Interface edits in a nanobody designed against a TfoX/Sxy family protein

Target, a TfoX/Sxy family protein from an Omnitrophica bacterium (possibly one domain): MSDPGGMKNIGPVSGQWLAAAGITTLDDLQKIGAVEAYGRVCDLGIKPSLNLLWALEGAVRGIPFHALTEDERKSLRERVAERRPQGPCAGHE

Starting nanobody, numbered sequentially along the chain: QVQLQESGGGLVQAGGSLRLSCAGSGRTSGIQVMAWFRQAPGKEREFVSSISLSGGTTVYRDSVKGRFTIARDNAANAVYLQMNSLKPEDTAVYYCAAFALRLPKPYWGQGTQVTVSS

Predicted complex (target, then binder):
């Protein structure tokens, strides 16, 4: 029973971009993972913040996103870069 | 201040095809993505497909990949959904949606009924 790991930490603006990418439920998100979900938003031409990436991973794992360590955040950034998202996603990935 | 009007729905036999259209009017310059959702009776509205207006990137629900094609016409402020190999489970009201940067909700059309008989 972990409420902090749900979709609650994703605000309405970010939620609409996830919906535009076909991610409307936690089950949708869990099937593809945070890196792919973030990448799909980028591919649509949206530049989401890295806070969305943290919130997505937190939702997948069922933990608060602030519980992610710096090493885990670094690994997520590297995996996003390896996925090679299209569009205006941050060139710092 | 965006109005969306769907057209092209109807009754078709399984295996048939339909082409849905969605025309946008009003202040359309901020729209980044257009999409199709659908809702069958007693079910929640579900994503079907989307297209980025700037780069043309498409996303499809897994169950429609290979059968449905989304396309855009930026000059007409329109998107289309070509639906081939239709199945009875595709029966739904199909809604057009337009997603604008920094808004918390998309704009929605009124819907067009698609009915696929066996």
């Amino acid at each position: 029973m972990s409420d902090p790991g749900g979709m609650k930490n994703i605000g309405p603006v970010s939620g609409q971009w996830l919906a535009a990418a076909g991610i409307t439920t936690l089950d949708d998100l869990q099937k593809i993972g945070a890196v792919e979900a973030y990448g799909r938003v980028c591919d649509l031409g949206i530049k989401p913040s890295l806070n969305l990436l943290w919130a997505l991973e937190g939702a997948v794992r069922g933990i608060p996103f602030h519980a992610l360590t710096e090493d885990e955040r670094k690994s997520l950034r590297e995996r996003v870069a390896e996925r090679r998202p299209q569009g205006p996603c941050a060139g710092h990935e | 201040q965006v109005q969306l009007q769907e057209s092209g729905g109807g009754l078709v036999q399984a295996g048939g095809s339909l082409r849905l259209s969605c025309a946008g009017s009003g202040r359309t310059s901020g729209i980044q993505v257009m999409a199709w959702f659908r809702q069958a009776p007693g079910k929640e509205r579900e994503f079907v497909s989307s297209i980025s207006l700037s780069g043309g990137t498409t996303v499809y629900r897994d169950s429609v990949k290979g059968r449905f094609t989304i396309a855009r016409d930026n000059a007409a402020n329109a998107v289309y959904l070509q639906m081939n190999s239709l199945k009875p489970e595709d029966t739904a009201v199909y809604y057009c949606a337009a997603f604008a940067l920094r808004l918390p909700k998309p704009y929605w059309g009124q819907g067009t009924q698609v009915t696929v008989s066996s």

All structures and outcomes described here were predicted by computation, and none was measured in an experiment.

The first variant, p.Leu101Lys + p.Leu103Ser + p.Pro104Val, had much weaker predicted binding than the starting design, the initial reference. In CDR3, Lys101 lost the leucine's packing on target Trp17, and Val104 only grazed target Pro12, where the proline had rested. Ser103 kept the backbone hydrogen bond to target Gln16, so lost nonpolar contact was the likelier cause.

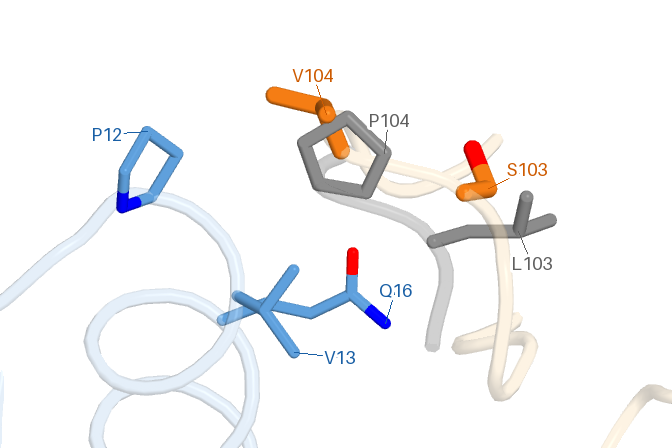
Edits p.Leu103Ser + p.Pro104Val, with old side chains gray, new ones orange, and target Pro12, Val13 and Gln16 blue. Each close-up shows one of several predicted models, with close polar atoms joined by dashes; the discussion ignores those that don't recur across predictions.

With p.Gln32Asn + p.Phe99Gly + p.Pro106Lys, computed binding went down sharply, and the binder could not be placed reliably. Its CDR1 Gln32 had lain against target Trp17 and Ile46, while CDR3 Phe99 had covered Gln16, Trp17, Ala19 and Ala20 on a target helix. Glycine has no side chain to cover that surface.

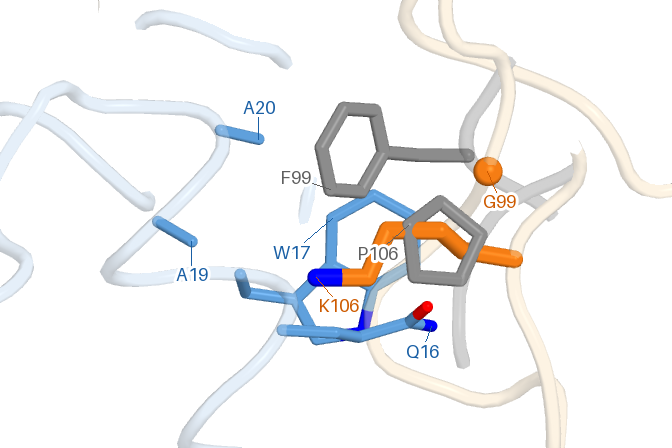
Edits p.Phe99Gly + p.Pro106Lys, overlaid on the reference pose by target Gln16, Trp17, Ala19 and Ala20.

The modelled interface deteriorated greatly with p.Ala100Gln + p.Leu101Tyr + p.Arg102Trp. Binder Ala100 had made a backbone hydrogen bond to target Gln16, and Leu101 had touched target Trp17. No dependable pose emerged, perhaps because three consecutive larger side chains crowded CDR3 against the helix.

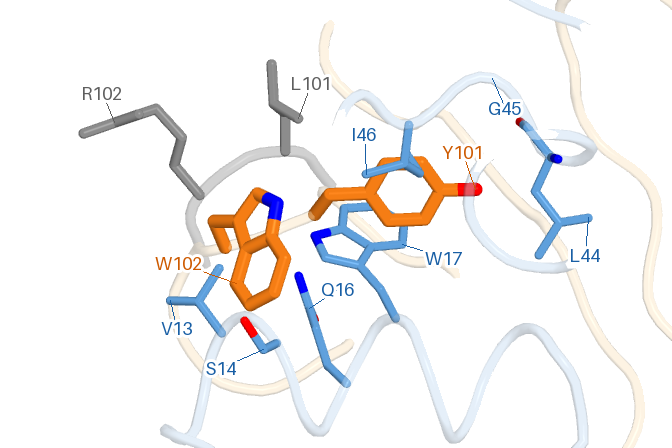
Edits p.Leu101Tyr + p.Arg102Trp, overlaid on the reference pose by target Val13, Trp17 and Ile46.

For p.Ser50Glu + p.Phe99Tyr + p.Pro106Phe, predicted binding was far weaker, with the binder's position uncertain. Ser50 in CDR2 had hydrogen-bonded to the backbone of target Ala20. Glutamate, longer and charged, would substitute poorly for that hydroxyl, although the CDR3 edits may also have contributed.

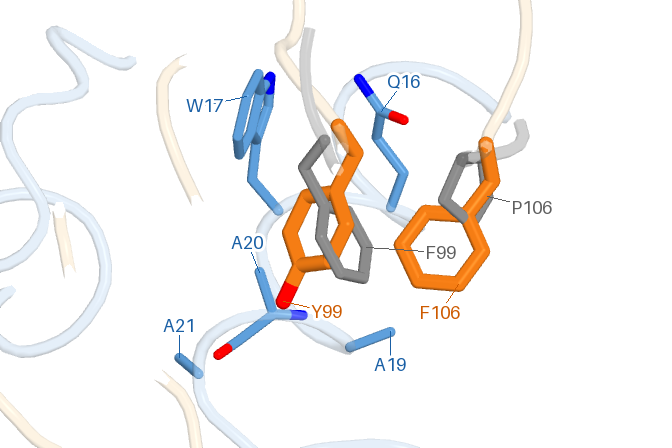
Edits p.Phe99Tyr + p.Pro106Phe, overlaid on the reference pose by target Gln16, Ala19 and Ala20.

The pair p.Phe99Lys + p.Leu101Phe sent computed binding steeply down and left the complex poorly defined. Both original residues had leaned on target Trp17. Lysine would bring a charge onto the largely nonpolar helix face, a plausible penalty that could not be separated from the new ring at binder position 101.

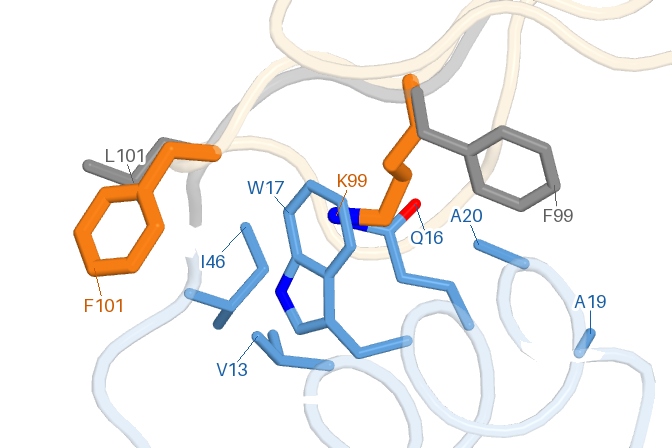
Edits p.Phe99Lys + p.Leu101Phe, overlaid on the reference pose by target Trp17, Ala20 and Ile46.

Variant p.Val33Tyr + p.Ser50Leu + p.Leu101Ile showed much weaker predicted binding and no settled orientation. Val33 in CDR1 had fitted among target Trp17, Ala20 and Leu44, where tyrosine may have been too large. Binder Leu50 also lacked the hydroxyl that had bonded to the target backbone.

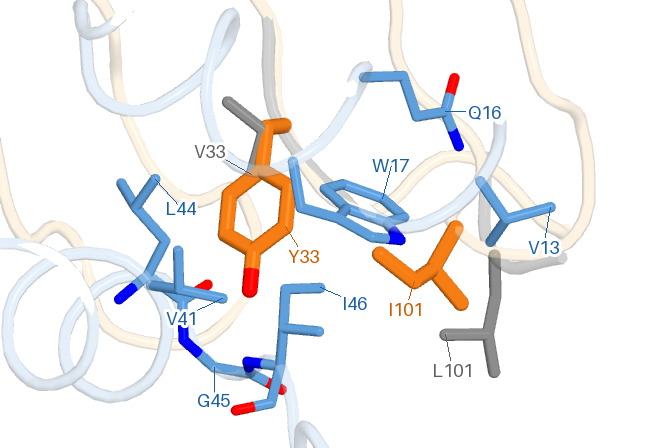
Edits p.Val33Tyr + p.Leu101Ile, overlaid on the reference pose by target Trp17, Leu44 and Ile46.

After p.Ser52Lys + p.Pro104Thr + p.Pro106Gly, the modelled interface deteriorated severely, and its geometry was unreliable. Ser52 in CDR2 had sat against target Leu44 and hydrogen-bonded to its backbone, a short-range contact ill suited to lysine. Removing both prolines may also have loosened CDR3.

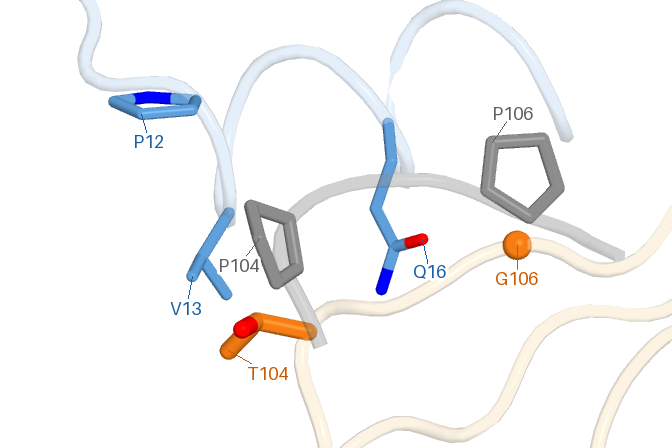
Edits p.Pro104Thr + p.Pro106Gly, overlaid on the reference pose by target Pro12, Val13 and Gln16.

Computed binding went far down with p.Ser52Arg + p.Arg102Phe + p.Leu103Val, which yielded no trustworthy placement. Binder Arg102 had only brushed the target, and Leu103 had bonded through its backbone. Of the three side chains replaced, Ser52 had been the most engaged, making arginine's bulk beside target Leu44 a reasonable suspect.

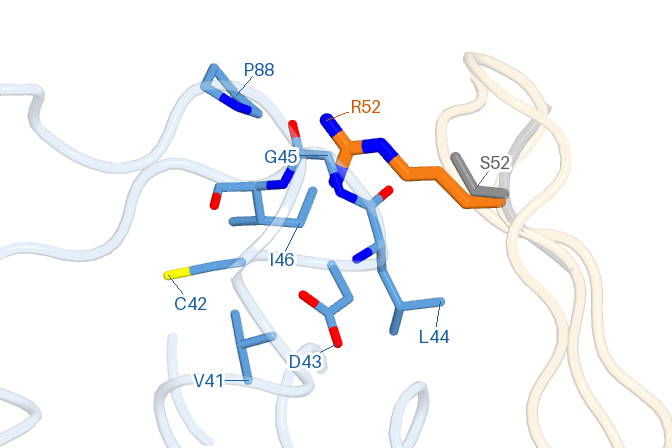
Edit p.Ser52Arg, overlaid on the reference pose by target Asp43, Leu44 and Gly45.

With p.Gln32Ala + p.Gly55Arg, predicted binding was stronger, and this variant became the reference. Binder Ala32 gave up the contacts with target Trp17 and Ile46. In CDR2, where glycine had made no lasting contact, Arg55 lay across target Gly45 and Gly87 and hydrogen-bonded to the backbone of target Gln86. Glycines leave loop backbone accessible to a long side chain, which may explain the gain, though neither edit was tested alone.

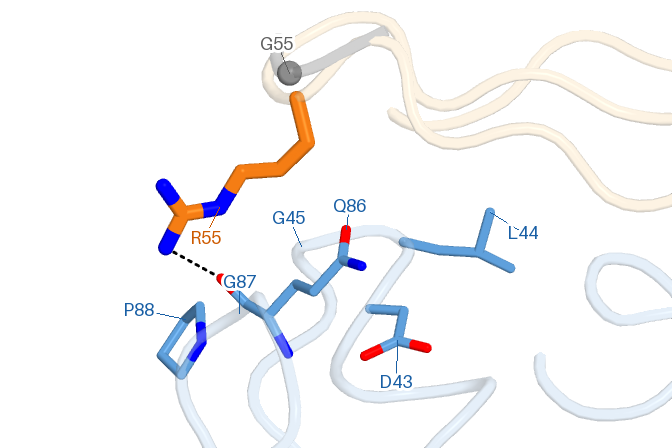
Edit p.Gly55Arg beside target Gly45, Gln86 and Gly87.

Computed binding went down with p.Arg55Glu + p.Phe99Ser, and the binder adopted a different pose. Its Glu55 no longer held the target loops, possibly repelled by nearby target Asp43. Ser99 traded the phenylalanine's broad cover of the helix for a hydrogen bond to the backbone of target Ala20 and contact with target Ala21.

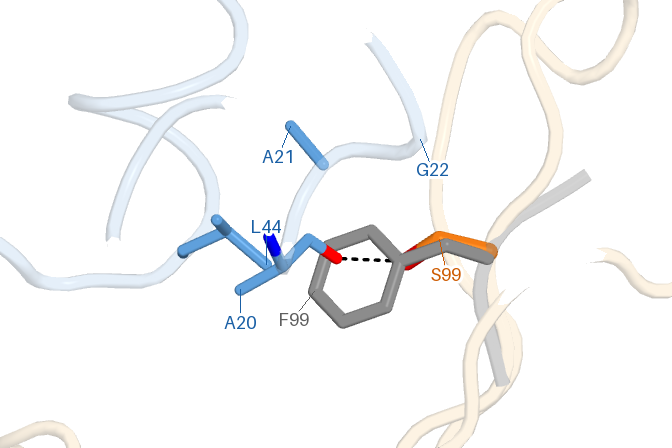
Edit p.Phe99Ser beside target Ala20, Ala21 and Gly22, with the reference binder overlaid on the new pose.

The edits p.Val33Phe + p.Ser52Val made predicted binding much weaker, leaving the arrangement of the chains in doubt. Both original side chains had touched target Leu44. Phenylalanine may have overfilled that space, and valine could not reproduce the serine's hydrogen bond.

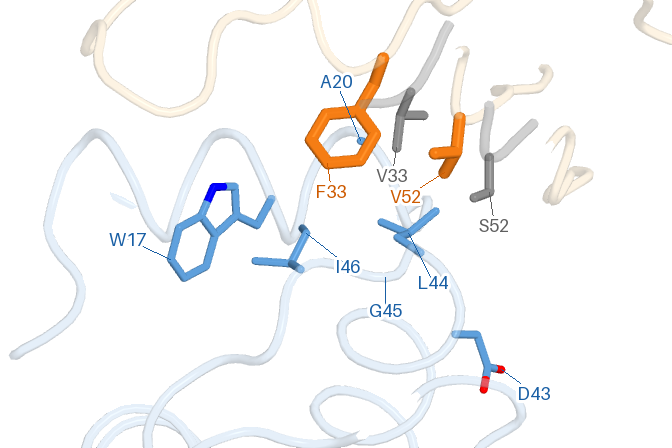
Edits p.Val33Phe + p.Ser52Val beside target Trp17, Ala20 and Leu44.

In p.Ala32Leu + p.Thr57Lys + p.Pro106Ser, the modelled interface deteriorated greatly. Lys57 in CDR2 stayed against target Asp43 but lost the threonine's hydrogen bond to its backbone, and no salt bridge appeared. However, binder Leu32 reached target Trp17 and binder Ser106 hydrogen-bonded to target Gln16, so the contacts did not readily explain so large a decline.

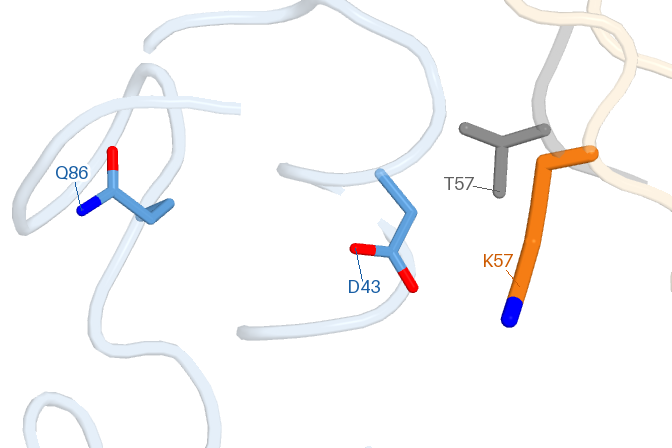
Edit p.Thr57Lys beside target Asp43 and Gln86.

Predicted binding was far weaker for p.Phe99Leu + p.Ala100Asp + p.Pro104Asn, whose pose remained unresolved. In the reference, binder Phe99 had covered the helix and Pro104 had rested on target Pro12, while Ala100 had no persistent contact. Altered packing or the new negative charge could have unsettled CDR3.

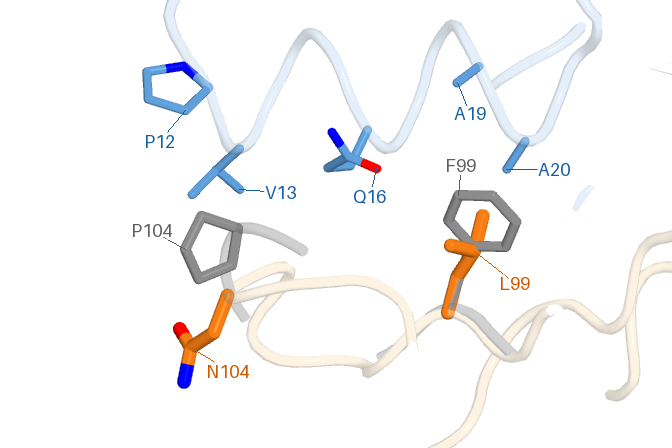
Edits p.Phe99Leu + p.Pro104Asn, overlaid on the reference pose by target Pro12, Gln16 and Ala20.

Combining p.Ser52Phe + p.Phe99Val drove computed binding sharply down, with no credible docking. A bulky ring replaced the serine bonded to target Leu44, while a short valine replaced the ring spanning target Gln16, Ala19 and Ala20. Either size mismatch could have been responsible.

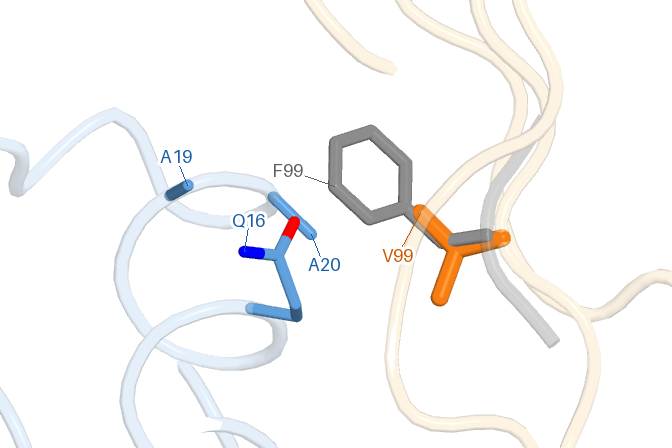
Edit p.Phe99Val, overlaid on the reference pose by target Gln16, Ala19 and Ala20.

The modelled interface improved with p.Phe99Leu + p.Pro104Asn + p.Pro106Phe, and all three edits were carried into the reference. Binder Leu99 only skimmed the helix, but Phe106 covered target Gln16, Ala19 and Ala20, of which the proline had reached only Gln16. Asn104 exchanged contacts with target Pro12 and Gln16 for packing on target Val13 and a hydrogen bond to target Trp17. The aromatic cover had thus moved along CDR3. Because Leu99 and Asn104 had fared badly alongside Asp100 and Pro106, their effect appeared to depend on their neighbours.

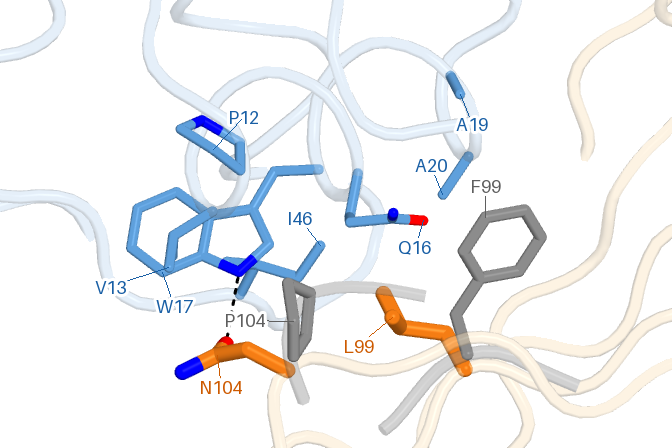
Edits p.Phe99Leu + p.Pro104Asn beside target Val13, Gln16, Trp17 and Ala20.

The reversions p.Leu99Phe + p.Phe106Pro gave much weaker predicted binding. Binder Phe99 met target Gln16 and Ala20, and Pro106 met Gln16, but neither covered target Ala19. Elsewhere, Asn104 lost its bond to target Trp17 and Arg55 its contact with target Gly87. New backbone hydrogen bonds from binder Leu103 and Lys105 to target Gln16 did not compensate, suggesting that Asn104 relied on the Leu99 and Phe106 arrangement.

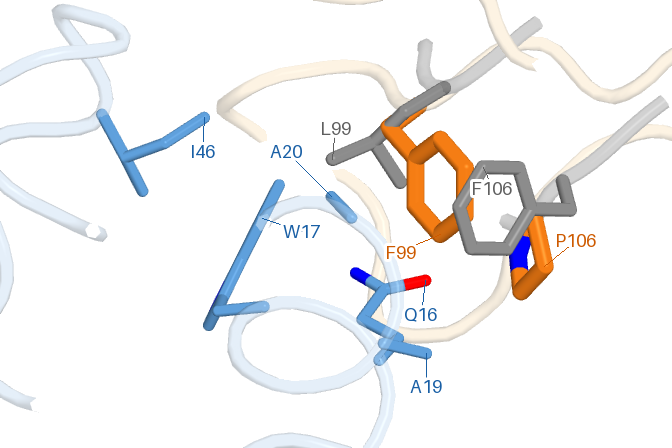
Edits p.Leu99Phe + p.Phe106Pro beside target Gln16, Trp17, Ala19 and Ala20.

With p.Ser50Lys + p.Thr57Met + p.Asn104Met, computed binding went down steeply, and the binder had no well-defined position. The replaced residues had hydrogen-bonded to target Ala20, Asp43 and Trp17, respectively. Long, flexible side chains probably could not reproduce those close polar contacts.

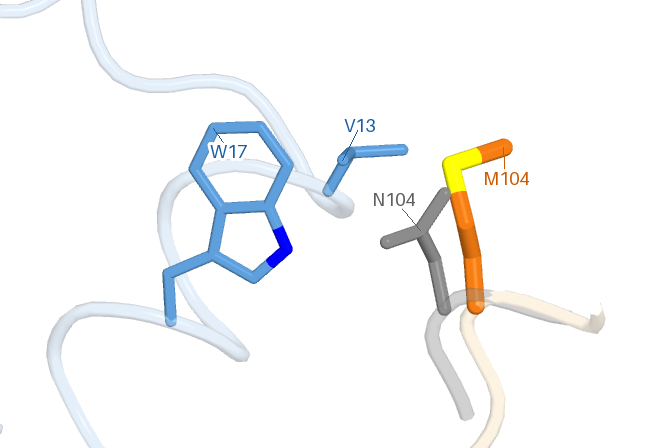
Edit p.Asn104Met, overlaid on the reference pose by target Val13 and Trp17.

For p.Val59Ser + p.Leu101Gln + p.Phe106Ile, the modelled interface deteriorated severely and could not be located with confidence. Binder Val59 had been peripheral, whereas Leu101 had lain against target Ile46 and Phe106 across the helix. A polar glutamine and a smaller, branched isoleucine plausibly eroded those two hydrophobic contacts.

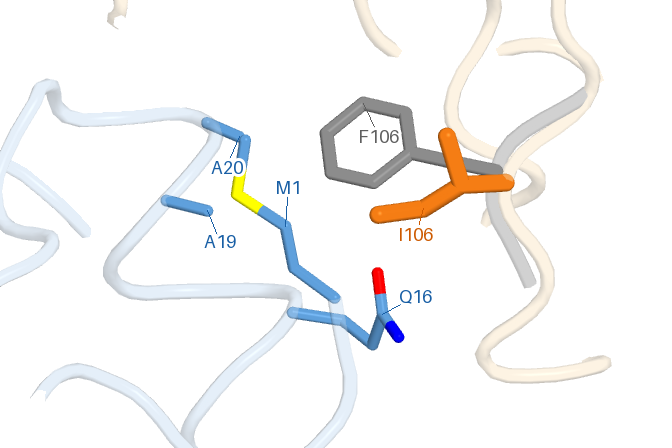
Edit p.Phe106Ile, overlaid on the reference pose by target Gln16, Ala19 and Ala20.

Variant p.Val33Ile + p.Arg55Leu left predicted binding essentially unchanged, and the reference was kept. Binder Ile33 retained contact with target Ala20 and Leu44 and also reached target Ile46. Leu55 still lay on target Gly45 and Gly87 but lost the hydrogen bond to target Gln86. Either that bond mattered little or the added packing offset its loss.

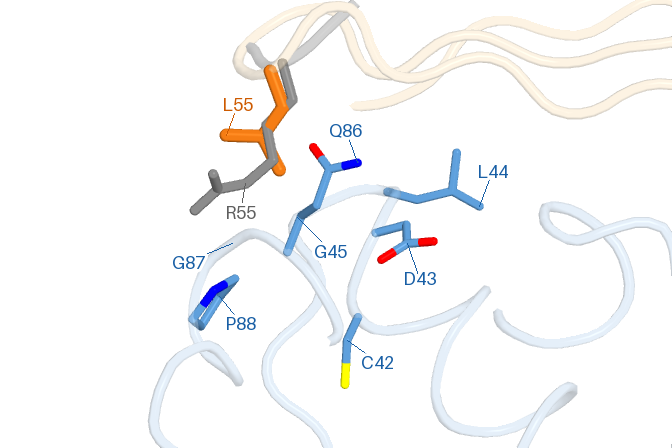
Edit p.Arg55Leu beside target Gly45, Gln86 and Gly87.

The best design overall carried p.Gln32Ala + p.Gly55Arg + p.Phe99Leu + p.Pro104Asn + p.Pro106Phe, with a confidently modelled interface and stronger predicted binding than the start.

Final sequence: QVQLQESGGGLVQAGGSLRLSCAGSGRTSGIAVMAWFRQAPGKEREFVSSISLSRGTTVYRDSVKGRFTIARDNAANAVYLQMNSLKPEDTAVYYCAALALRLNKFYWGQGTQVTVSS

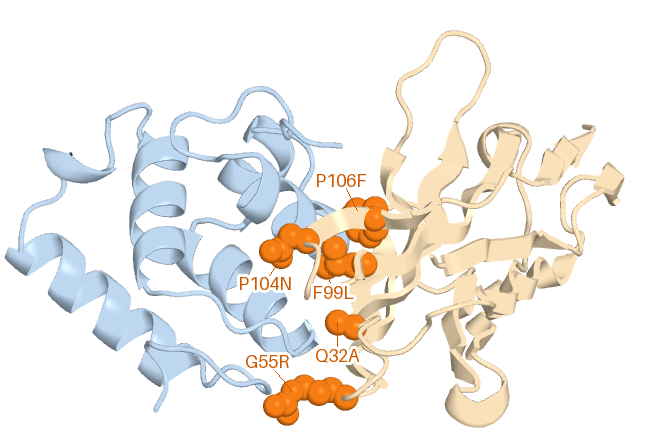
The final complex, with the target pale blue, the binder pale orange and side chains differing from the start as orange spheres.

The predictions favoured a binder that gripped both the target helix around Ala20 and the region around target Leu44. On the helix, they favoured a phenylalanine over target Gln16, Ala19 and Ala20, best supplied from binder position 106 together with Leu99 and a hydrogen-bonding Asn104. Framework Phe37 and Phe47 extended this cover over target Ala19, Ala21 and Gly22. Aliphatic side chains suited the adjoining surface, with valine or isoleucine at binder position 33 against target Ala20 and Leu44, and leucine at 101 against target Ile46.

In CDR2, the predictions favoured the small hydroxyl residues Ser50, Ser52 and Thr57 for bonding to target backbone, and a side chain at 55, such as arginine or leucine, able to lie across the target's loop glycines. They disfavoured variants with larger residues at binder positions 50, 52 or 57, aromatics at 33, polar or aromatic replacements at 101, or no phenylalanine at either 99 or 106. Since every variant combined edits, these preferences for individual positions remained inferences.